Nanobody design rounds against gamma-soluble NSF attachment protein

The target is gamma-soluble NSF attachment protein from Rhabditida, identified by its similarity to a human protein; the sequence shown may be one domain of it.

Target sequence: MQEPGRVCQLTTALVLVQLARGDSVAAMKSFQNSFRCEGFEHSEEARTCNALISTFESGDNKAFQEVLQRPILRTMDNEYLRLMKKLKVEDELKSSEHVGGGAEFVNQEGEEEDEDEDLK

Starting nanobody, numbered sequentially along the chain: QVQLQESGGGLVQAGGSLRLSCAASGGTSIINSMGWFRQAPGKEREFVAASIRIGGYTYYADSVRGRFTISRDNAKNTVYLEMNSLKPEDTAVYYCAASSFLLLSERSGSFTDFWGQGTQVTVSS

Computed backbone of the complex, before any changes:
């Protein structure tokens, strides 16, 4: 069993990387898996990861950016601080409507055209 | 305050099916996970199934996997538990649970913020 502090740091880093790839499902699974470690469930990192994943998935970049400003994330290594500066939630309100079947536009049409999300 | 109300319990023969419902009301925007636990007389409460708001992700206790299906109506803040191929060992009080976390903890109370009053499911042999 890894110590809670190390699990908290590894989980946070992993979640950020997975969200940077746009894979919120993977981020959620990594987050959930960390609960096998005693003490993670009570950590501020767990609450922060929960907020990161949920705001990312809701598409609320303003709320997401507010979570990224939490002090606990400010203590991470420089590589993750640089990643966080580039990290944003895509704002579907600015994208042109893609002709998507059923559930989602990015499936076979796959064309994501909105590159100006960084202005939130 | 969030309130949870279960329904759909009852008596059913082994091999039968039941559908449980749980409607959440009051301040429900903070809910990220909903699901079910159960408690048989003289036993500890155990996890059954969870539905996570993100992506419709679901997961189950091993004892019910393949027989039970959890689903969620986000517009109504309601989860359903479709129970098929019921066995006498499924007899229990079923409790609806909800949490602000993207996880329902197997340990009761750790991440379960809200509990329903429970509904009895009895499976006769």
């Amino acid at each position: 069993m890894q110590e809670p502090g190390r699990v908290c740091q590894l989980t946070t880093a992993l979640v950020l990387v997975q969200l940077a790839r746009g894979d919120s499902v993977a981020a959620m699974k990594s987050f959930q898996n960390s609960f096998r470690c005693e003490g993670f469930e009570h950590s501020e990192e767990a609450r922060t990861c929960n907020a990161l994943i949920s705001t990312f998935e809701s598409g609320d970049n303003k709320a997401f950016q507010e979570v990224l400003q939490r002090p606990i994330l400010r203590t991470m290594d420089n590589e993750y601080l640089r990643l966080m500066k580039k990290l944003k939630v895509e704002d579907e309100l600015k994208s042109s409507e893609h002709v998507g079947g059923g559930a989602e536009f990015v499936n076979q049409e796959g064309e994501e055209e909105d590159e100006d999300e960084d202005l939130k | 305050q969030v309130q949870l109300q279960e329904s759909g319990g009852g008596l059913v023969q082994a091999g039968g099916s039941l559908r449980l419902s749980c409607a959440a009301s009051g301040g429900t925007s903070i809910i990220n996970s909903m699901g079910w636990f159960r408690q048989a007389p003289g036993k500890e409460r155990e996890f059954v199934a969870a539905s996570i708001r993100i992506g419709g992700y679901t997961y189950y206790a091993d004892s019910v996997r393949g027989r039970f299906t959890i689903s969620r109506d986000n517009a109504k803040n309601t989860v359903y538990l479709e129970m098929n191929s019921l066995k006498p060992e499924d007899t229990a009080v079923y409790y609806c649970a909800a949490s602000s976390f993207l996880l329902l903890s197997e340990r009761s109370g750790s991440f379960t913020d809200f509990w329903g009053q429970g509904t009895q499911v009895t499976v006769s042999s």

Every structure described here, and every rise, fall or tie in a design's standing, is a computed estimate, not a laboratory measurement.

1. The first round used the starting design as its template and made two substitutions in CDR3: tyrosine in place of Phe101 and glutamine in place of Leu103. Phe101 had packed against the target's Phe31, Phe35, Ala46, Arg47 and Asn50, and Leu103 against its Gln32 and Phe35. The predicted effect on target engagement was a reduction relative to the template, which stayed as it was. The modelled pose shifted. Tyr101 lost Phe35 and Ala46, and Gln103 kept only Phe35. Both substitutions added polarity to a largely apolar patch, which may be why.

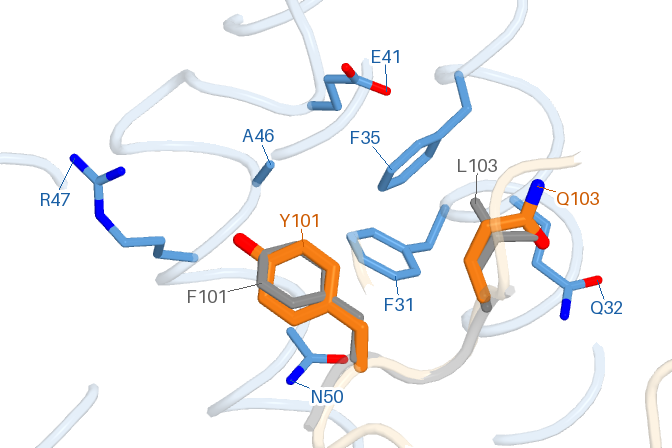
Close-up of tyrosine in place of Phe101 and glutamine in place of Leu103, with old side chains gray, new ones orange and target residues, including Phe31, Phe35 and Asn50, blue. In every panel, a dashed line is a polar contact in that particular model; the description keeps to bonds found in a majority of the models.

2. Three substitutions came together: arginine in place of Tyr57 in CDR2, and tyrosine in place of Leu102 and asparagine in place of Ser110 in CDR3. Tyr57 had packed on the target's Met28 and Lys29. Leu102 had packed on Phe31, Asn50 and Ile53, and its backbone had hydrogen-bonded to Gln32 and Asn50. Ser110 had only grazed Glu41. The variant was predicted to grip the target far less firmly than the template, which was kept. The model gave no dependable placement for the new residues. Arg57 would have brought a positive charge near Lys29, a plausible contributor, but the three effects can't be separated.

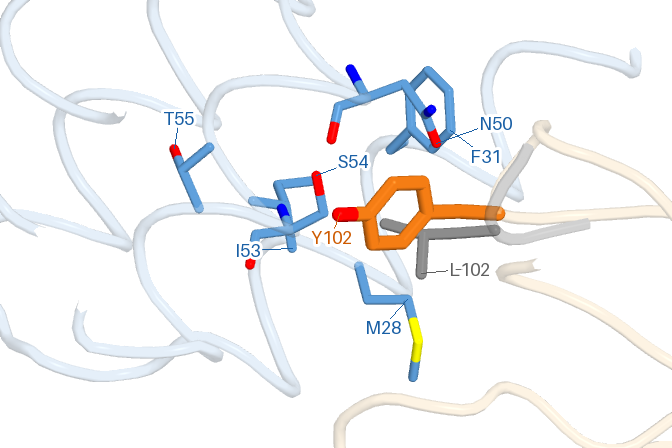
Close-up of tyrosine in place of Leu102, laid onto the earlier design's pose, with the target's Phe31, Asn50 and Ile53.

3. This round made one substitution, leucine in place of Asn32 in CDR1. Asn32 had sat at the edge of the interface, making slight contact with the target's Asn50 and Ser54. Predicted engagement waned sharply, and the template was retained. No reliable pose emerged to show what Leu32 did. Leucine's side chain can't hydrogen-bond, so it was probably a poor neighbor for two polar residues.

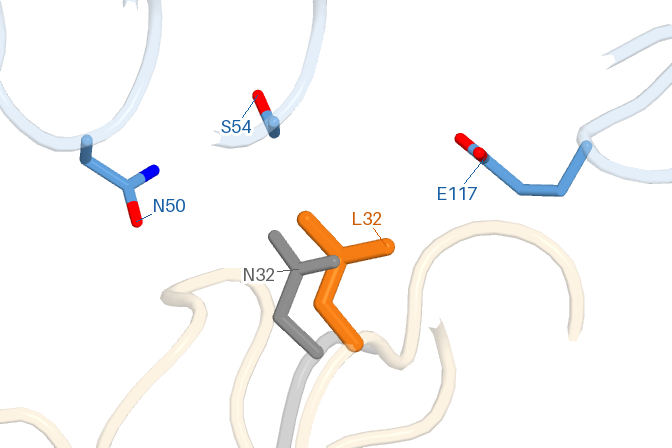
Close-up of leucine in place of Asn32, with the target's Asn50 and Ser54.

4. Two neighbors in CDR3 changed: threonine in place of Leu102 and phenylalanine in place of Leu103. Leu102 had packed on the target's Phe31, Asn50 and Ile53 while its backbone bonded to Gln32 and Asn50; Leu103 had packed on Gln32 and Phe35. By prediction, the pair underperformed the template by a wide margin and was not carried forward. The new contacts could not be placed with confidence. Threonine is smaller and more polar than leucine, so it may have filled the space beside Phe31 and Ile53 poorly, though Phe103 could share the blame.

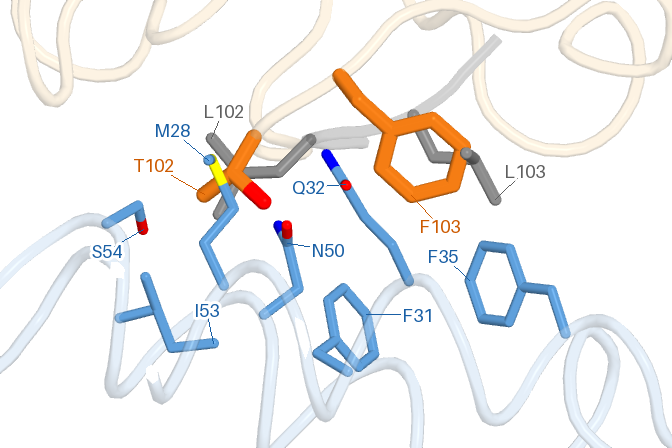
Close-up of threonine in place of Leu102 and phenylalanine in place of Leu103, with the target's Phe31, Phe35 and Ile53.

5. Here threonine went in place of Ser100 and proline in place of Leu103, both in CDR3. The backbone of Ser100 had hydrogen-bonded to the target's Asn50, and Leu103 had packed on Gln32 and Phe35. The binder bearing both substitutions was predicted to underperform the template badly, and the template stood. Its pose was too uncertain to read contacts from. Proline stiffens the backbone, which may have disturbed a loop that relies on backbone bonds.

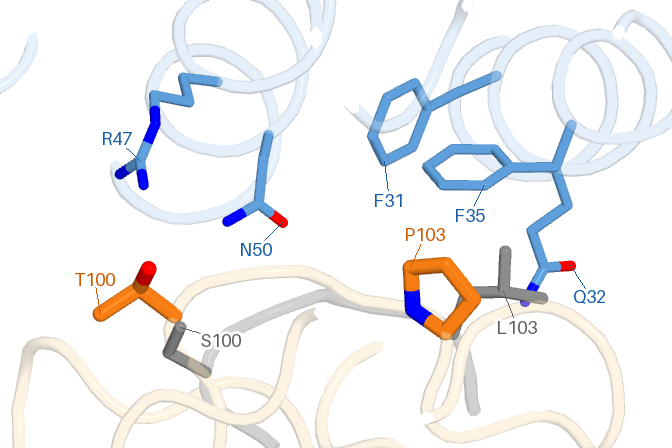
Close-up of threonine in place of Ser100 and proline in place of Leu103, with the target's Gln32, Phe35 and Asn50.

6. Two CDR2 residues at the margin were substituted: glycine in place of Arg53 and phenylalanine in place of Tyr59. Arg53 had lightly touched the target's Ser54 and Ser58, and Tyr59 its Gln32. For this variant, we'd expect binding to be weaker than the template's, so the template was unchanged. The model did not settle where the new residues sat. Both substitutions removed polar groups that lay near polar target residues, a possible cause.

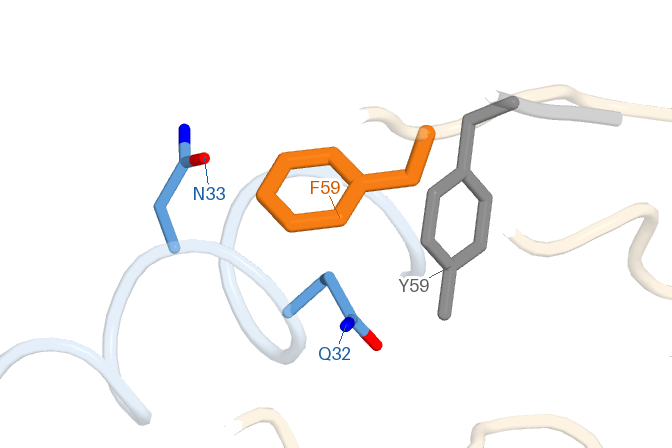
Close-up of phenylalanine in place of Tyr59, with the target's Gln32 and Asn33.

7. CDR2 changed again, with leucine in place of Ile54 and threonine in place of Tyr57. Ile54 had packed on the target's Met28, Ile53 and Glu57, and Tyr57 on Met28 and Lys29. The predicted effect on engagement was a loss relative to the template, which was kept. Neither new side chain had a trustworthy position. Leucine is as greasy and as large as isoleucine but branches differently, so side-chain shape may matter at position 54.

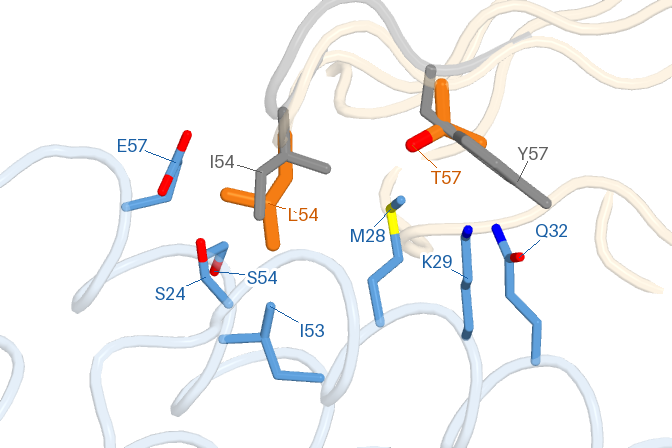
Close-up of leucine in place of Ile54 and threonine in place of Tyr57, laid onto the earlier design's pose, with the target's Met28, Ile53 and Glu57.

8. Three CDR3 substitutions were combined: threonine in place of Ser100, isoleucine in place of Leu102 and glycine in place of Ser110. The first two positions had supplied backbone hydrogen bonds, Ser100 to the target's Asn50 and Leu102 to Gln32 and Asn50. Leu102 had also packed on Phe31, Asn50 and Ile53, while Ser110 had brushed Glu41. The set was predicted to grip the target much less firmly than the template, which remained. No confident contacts were available to explain it. Isoleucine matches leucine in size and greasiness, so lost bulk at position 102 is not an obvious answer.

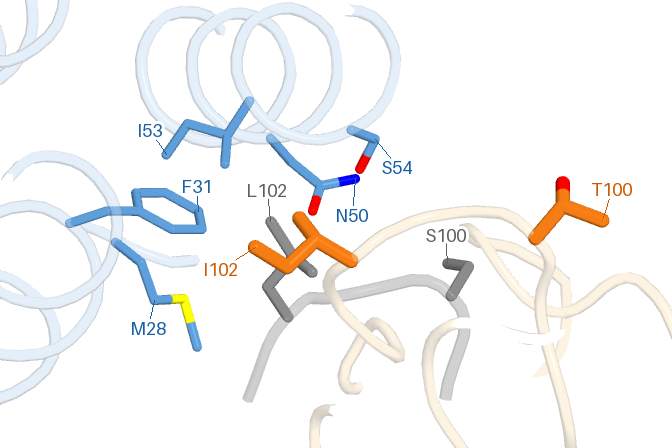
Close-up of threonine in place of Ser100 and isoleucine in place of Leu102, with the target's Phe31, Asn50 and Ile53.

9. Proline in place of Leu102 was tested alone. The template's Leu102 still had its packing on the target's Phe31, Asn50 and Ile53, and its backbone bonds to Gln32 and Asn50. Predicted engagement fell steeply, and the template held. The modelled placement was unreliable, but with nothing else altered the loss belongs to this substitution. Proline restricts the backbone, the very part of Leu102 that made the hydrogen bonds.

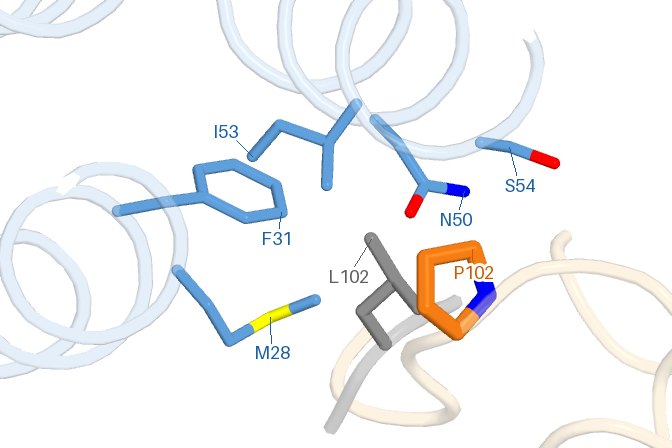
Close-up of proline in place of Leu102, with the target's Phe31, Asn50 and Ile53.

10. Valine in place of Ile54 in CDR2 was paired with isoleucine in place of Leu103 in CDR3. Ile54 had packed on the target's Met28, Ile53 and Glu57, and Leu103 on Gln32 and Phe35. The pair was predicted to outperform the template by a wide margin, and both substitutions were carried forward. The pose shifted: Val54 now packed on Ser24, Val25, Met28 and Glu57, while Ile103 kept both of its predecessor's contacts. Valine's smaller size may have allowed a closer fit beside Ser24 and Val25, but the round doesn't divide the credit.

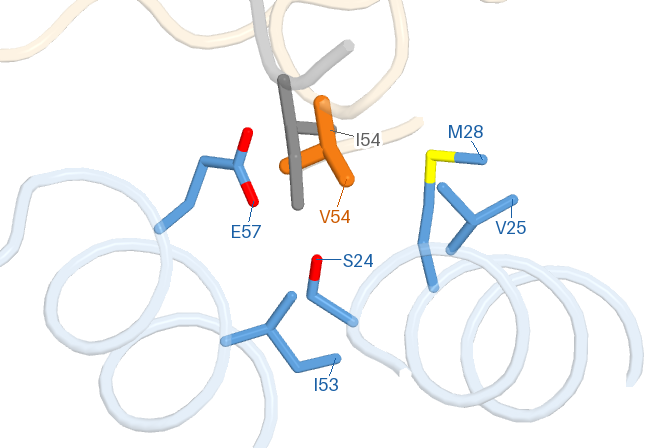
Close-up of valine in place of Ile54, with the target's Ser24, Val25, Met28 and Glu57.

11. On the new template, tryptophan was placed in place of Phe101. In the shifted pose, Phe101 had packed only on the target's Phe35 and Asn50. The binder bearing Trp101 was predicted to outperform the template, and the substitution was kept. Trp101 reached Phe31, Phe35, Ala46, Arg47 and Asn50. Its larger aromatic surface probably covered more of this patch.

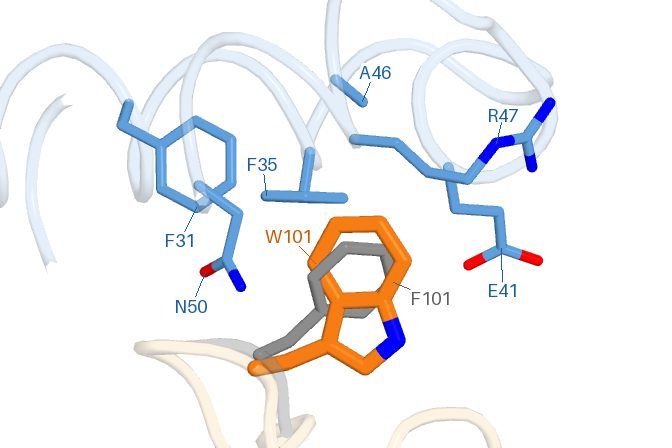
Close-up of tryptophan in place of Phe101, with the target's Phe31, Phe35, Ala46, Arg47 and Asn50.

12. Three substitutions were made at once: threonine in place of Tyr57 in CDR2, leucine in place of Phe111 in CDR3 and isoleucine in place of Thr112 beside it. Tyr57 had packed on the target's Met28 and Lys29, Phe111 on Phe35 and Glu41, and Thr112 on nothing steady. For this variant, we'd expect binding to be stronger than the template's, and all three were carried forward. Thr57 kept only Met28, Leu111 kept both contacts and Ile112 still made none. Elsewhere, Tyr59 gained packing and a hydrogen bond to Gln32, and Leu102 gained packing on Ser54. Relieving bulk at position 57 may have helped, but no single substitution can be credited.

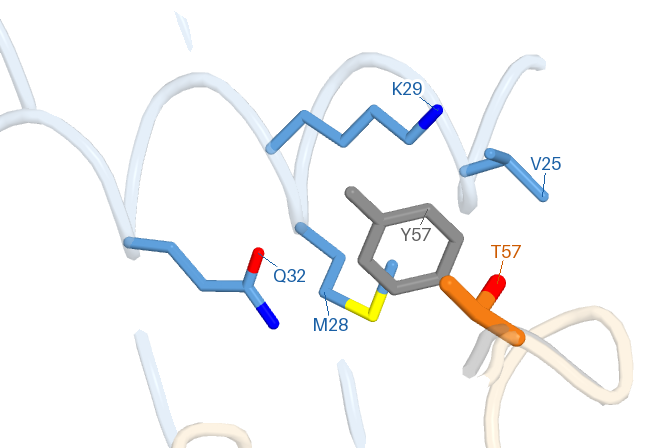
Close-up of threonine in place of Tyr57, with the target's Met28, Lys29 and Gln32.

13. Alanine in place of Val54 was tried alone. Val54 had packed on the target's Ser24, Val25, Met28 and Glu57. The predicted effect was a large reduction in engagement relative to the template, which stood. Ala54 retained only Met28 and Glu57, and the side chain of Arg53 lost its hydrogen bond to the backbone of Ser54. Alanine is probably too small to fill the space valine occupied.

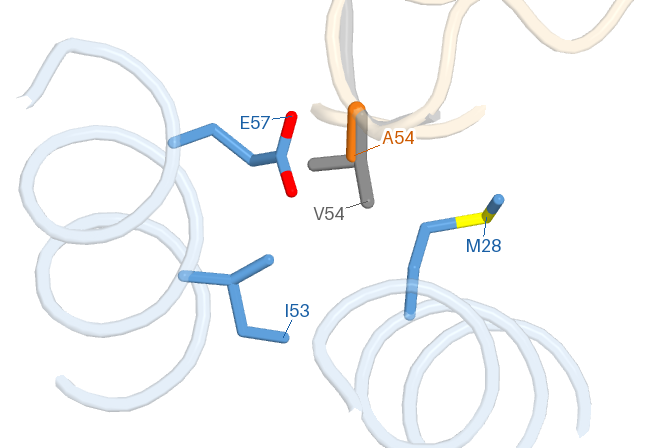
Close-up of alanine in place of Val54, with the old binder laid onto the new pose and the target's Met28, Ile53 and Glu57.

14. Asparagine in place of Trp101 was also a lone substitution. Trp101 had packed on the target's Phe31, Phe35, Ala46, Arg47 and Asn50. The variant was predicted to grip the target far less firmly than the template, so Trp101 stayed. Asn101 had no dependable pose. A small polar side chain likely could not replace the broad aromatic surface.

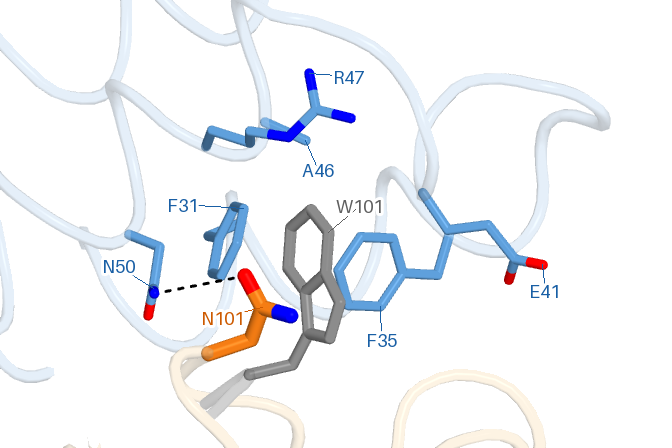
Close-up of asparagine in place of Trp101, with the target's Phe31, Phe35, Ala46 and Arg47.

15. This set put methionine in place of Val54 and serine in place of Gly55 in CDR2, with isoleucine in place of Ser100 in CDR3. Val54 had packed on the target's Ser24, Val25, Met28 and Glu57, Gly55 had skimmed Val25 and Glu57, and the backbone of Ser100 had bonded to Asn50. Predicted engagement dropped severely, and the template was kept. Met54 traded Val25 for Ile53, Ser55 only grazed Met28, and Ile100 retained the backbone bond. Arg53 lost its bond to Ser54's backbone, Thr57 its packing on Met28 and Tyr59 its packing on Gln32. Methionine's longer side chain may have unsettled CDR2, though the set can't confirm it.

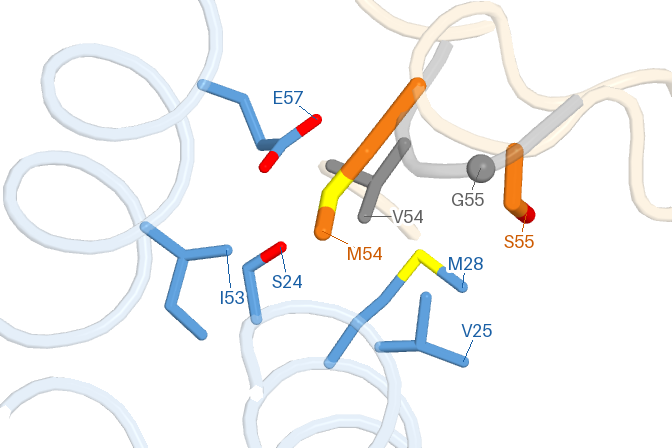
Close-up of methionine in place of Val54 and serine in place of Gly55, with the target's Ser24, Val25, Met28 and Ile53.

16. Two CDR3 positions changed: leucine in place of Arg107 and glycine in place of Leu111. Arg107 had come just within reach of the target's Arg36, while Leu111 had packed on Phe35 and Glu41. By prediction, the pair underperformed the template, which was retained. Neither new residue held a steady contact. Glycine has no side chain to pack with, a likely part of the loss.

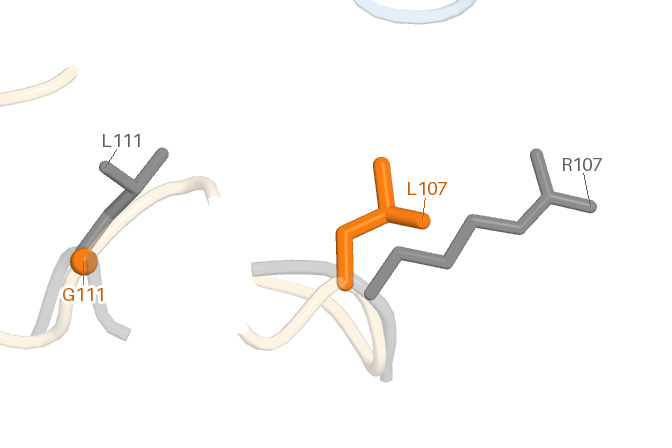
Close-up of leucine in place of Arg107 and glycine in place of Leu111, with the old binder laid onto the new pose and no target residue drawn.

17. Aspartate in place of Ser100 was tested alone. The backbone of Ser100 had hydrogen-bonded to the target's Asn50. The binder bearing Asp100 was predicted to perform about like the template, and the template was left as it was. The pose shifted, but the backbone bond to Asn50 survived. Asn32 and Arg53 gained hydrogen bonds to Ser54, while Leu102 lost its packing there. A contact made through the backbone may tolerate a different side chain.

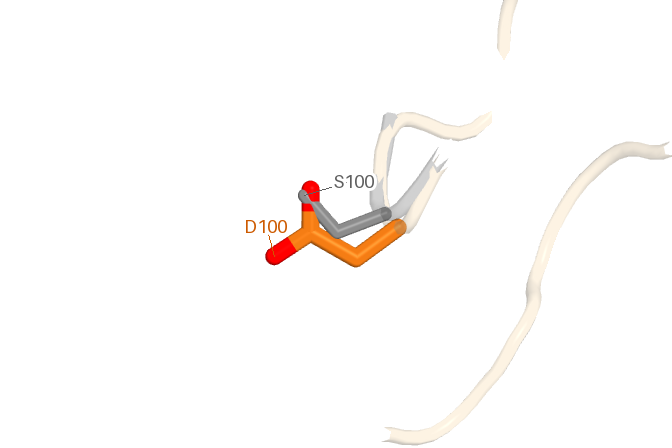
Close-up of aspartate in place of Ser100, with the old binder laid onto the new pose and no target residue drawn.

18. Leucine in place of Val54 was the only substitution in this round. Val54 had packed on the target's Ser24, Val25, Met28 and Glu57. We'd expect this variant to bind more weakly than the template, so Val54 remained. Leu54 touched the same four residues, so its own contacts don't explain the drop. The pose shifted, however: Leu102 gained Met28, but Arg53 lost its bond to Ser54's backbone and Tyr59 its packing on Gln32. Leucine's extra bulk may have disturbed these neighbors.

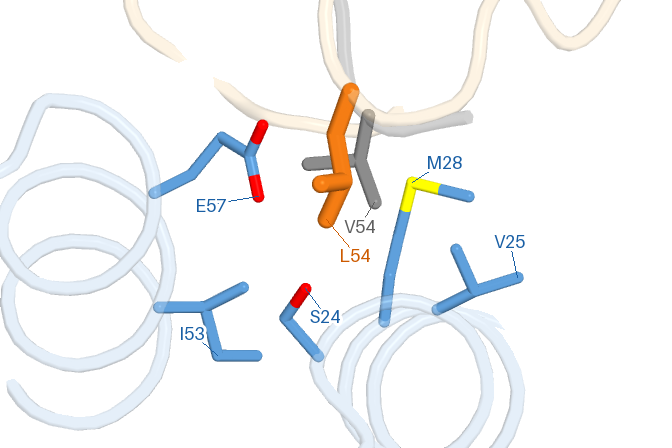
Close-up of leucine in place of Val54, with the old binder laid onto the new pose and the target's Ser24, Val25, Met28 and Glu57.

The best design overall was the template left by round 12. It carried Val54, Thr57, Trp101, Ile103, Leu111 and Ile112, and was predicted to be far better than the starting design.

Final nanobody: QVQLQESGGGLVQAGGSLRLSCAASGGTSIINSMGWFRQAPGKEREFVAASIRVGGTTYYADSVRGRFTISRDNAKNTVYLEMNSLKPEDTAVYYCAASSWLILSERSGSLIDFWGQGTQVTVSS

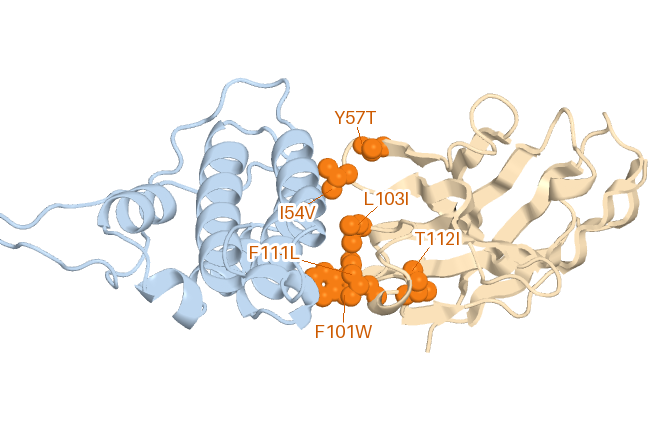
The whole final complex, with the target pale blue, the binder pale orange and the side chains that differ from the start shown as orange spheres.

The predictions favor a binder that lays a greasy CDR3 across the target's Phe31, Phe35, Ala46 and Asn50 while CDR2 fits closely around Met28. Position 101 wants a broad aromatic side chain: tryptophan improved on phenylalanine, and asparagine was a severe loss. Position 102 is best left as leucine. Every set that replaced it fell far behind, although only proline was tested alone. Position 103 seems to suit a branched aliphatic residue such as isoleucine; glutamine, phenylalanine and proline all appeared in losing pairs.

Position 54 favors valine, since alanine and leucine each did worse alone, and methionine sat in a losing set. At position 111, leucine kept its contacts with Phe35 and Glu41, and glycine is best avoided, though it was tested only in a pair. Threonine at 57 is acceptable in the final setting, but its own contribution is unresolved. Around this core, the predictions favor keeping Asn32 and treating Arg53 and Tyr59 as useful polar partners for Ser54 and Gln32. Position 100 should preserve its backbone bond to Asn50; aspartate did so at no predicted cost, but isoleucine did so within a losing set, so that bond alone is not enough.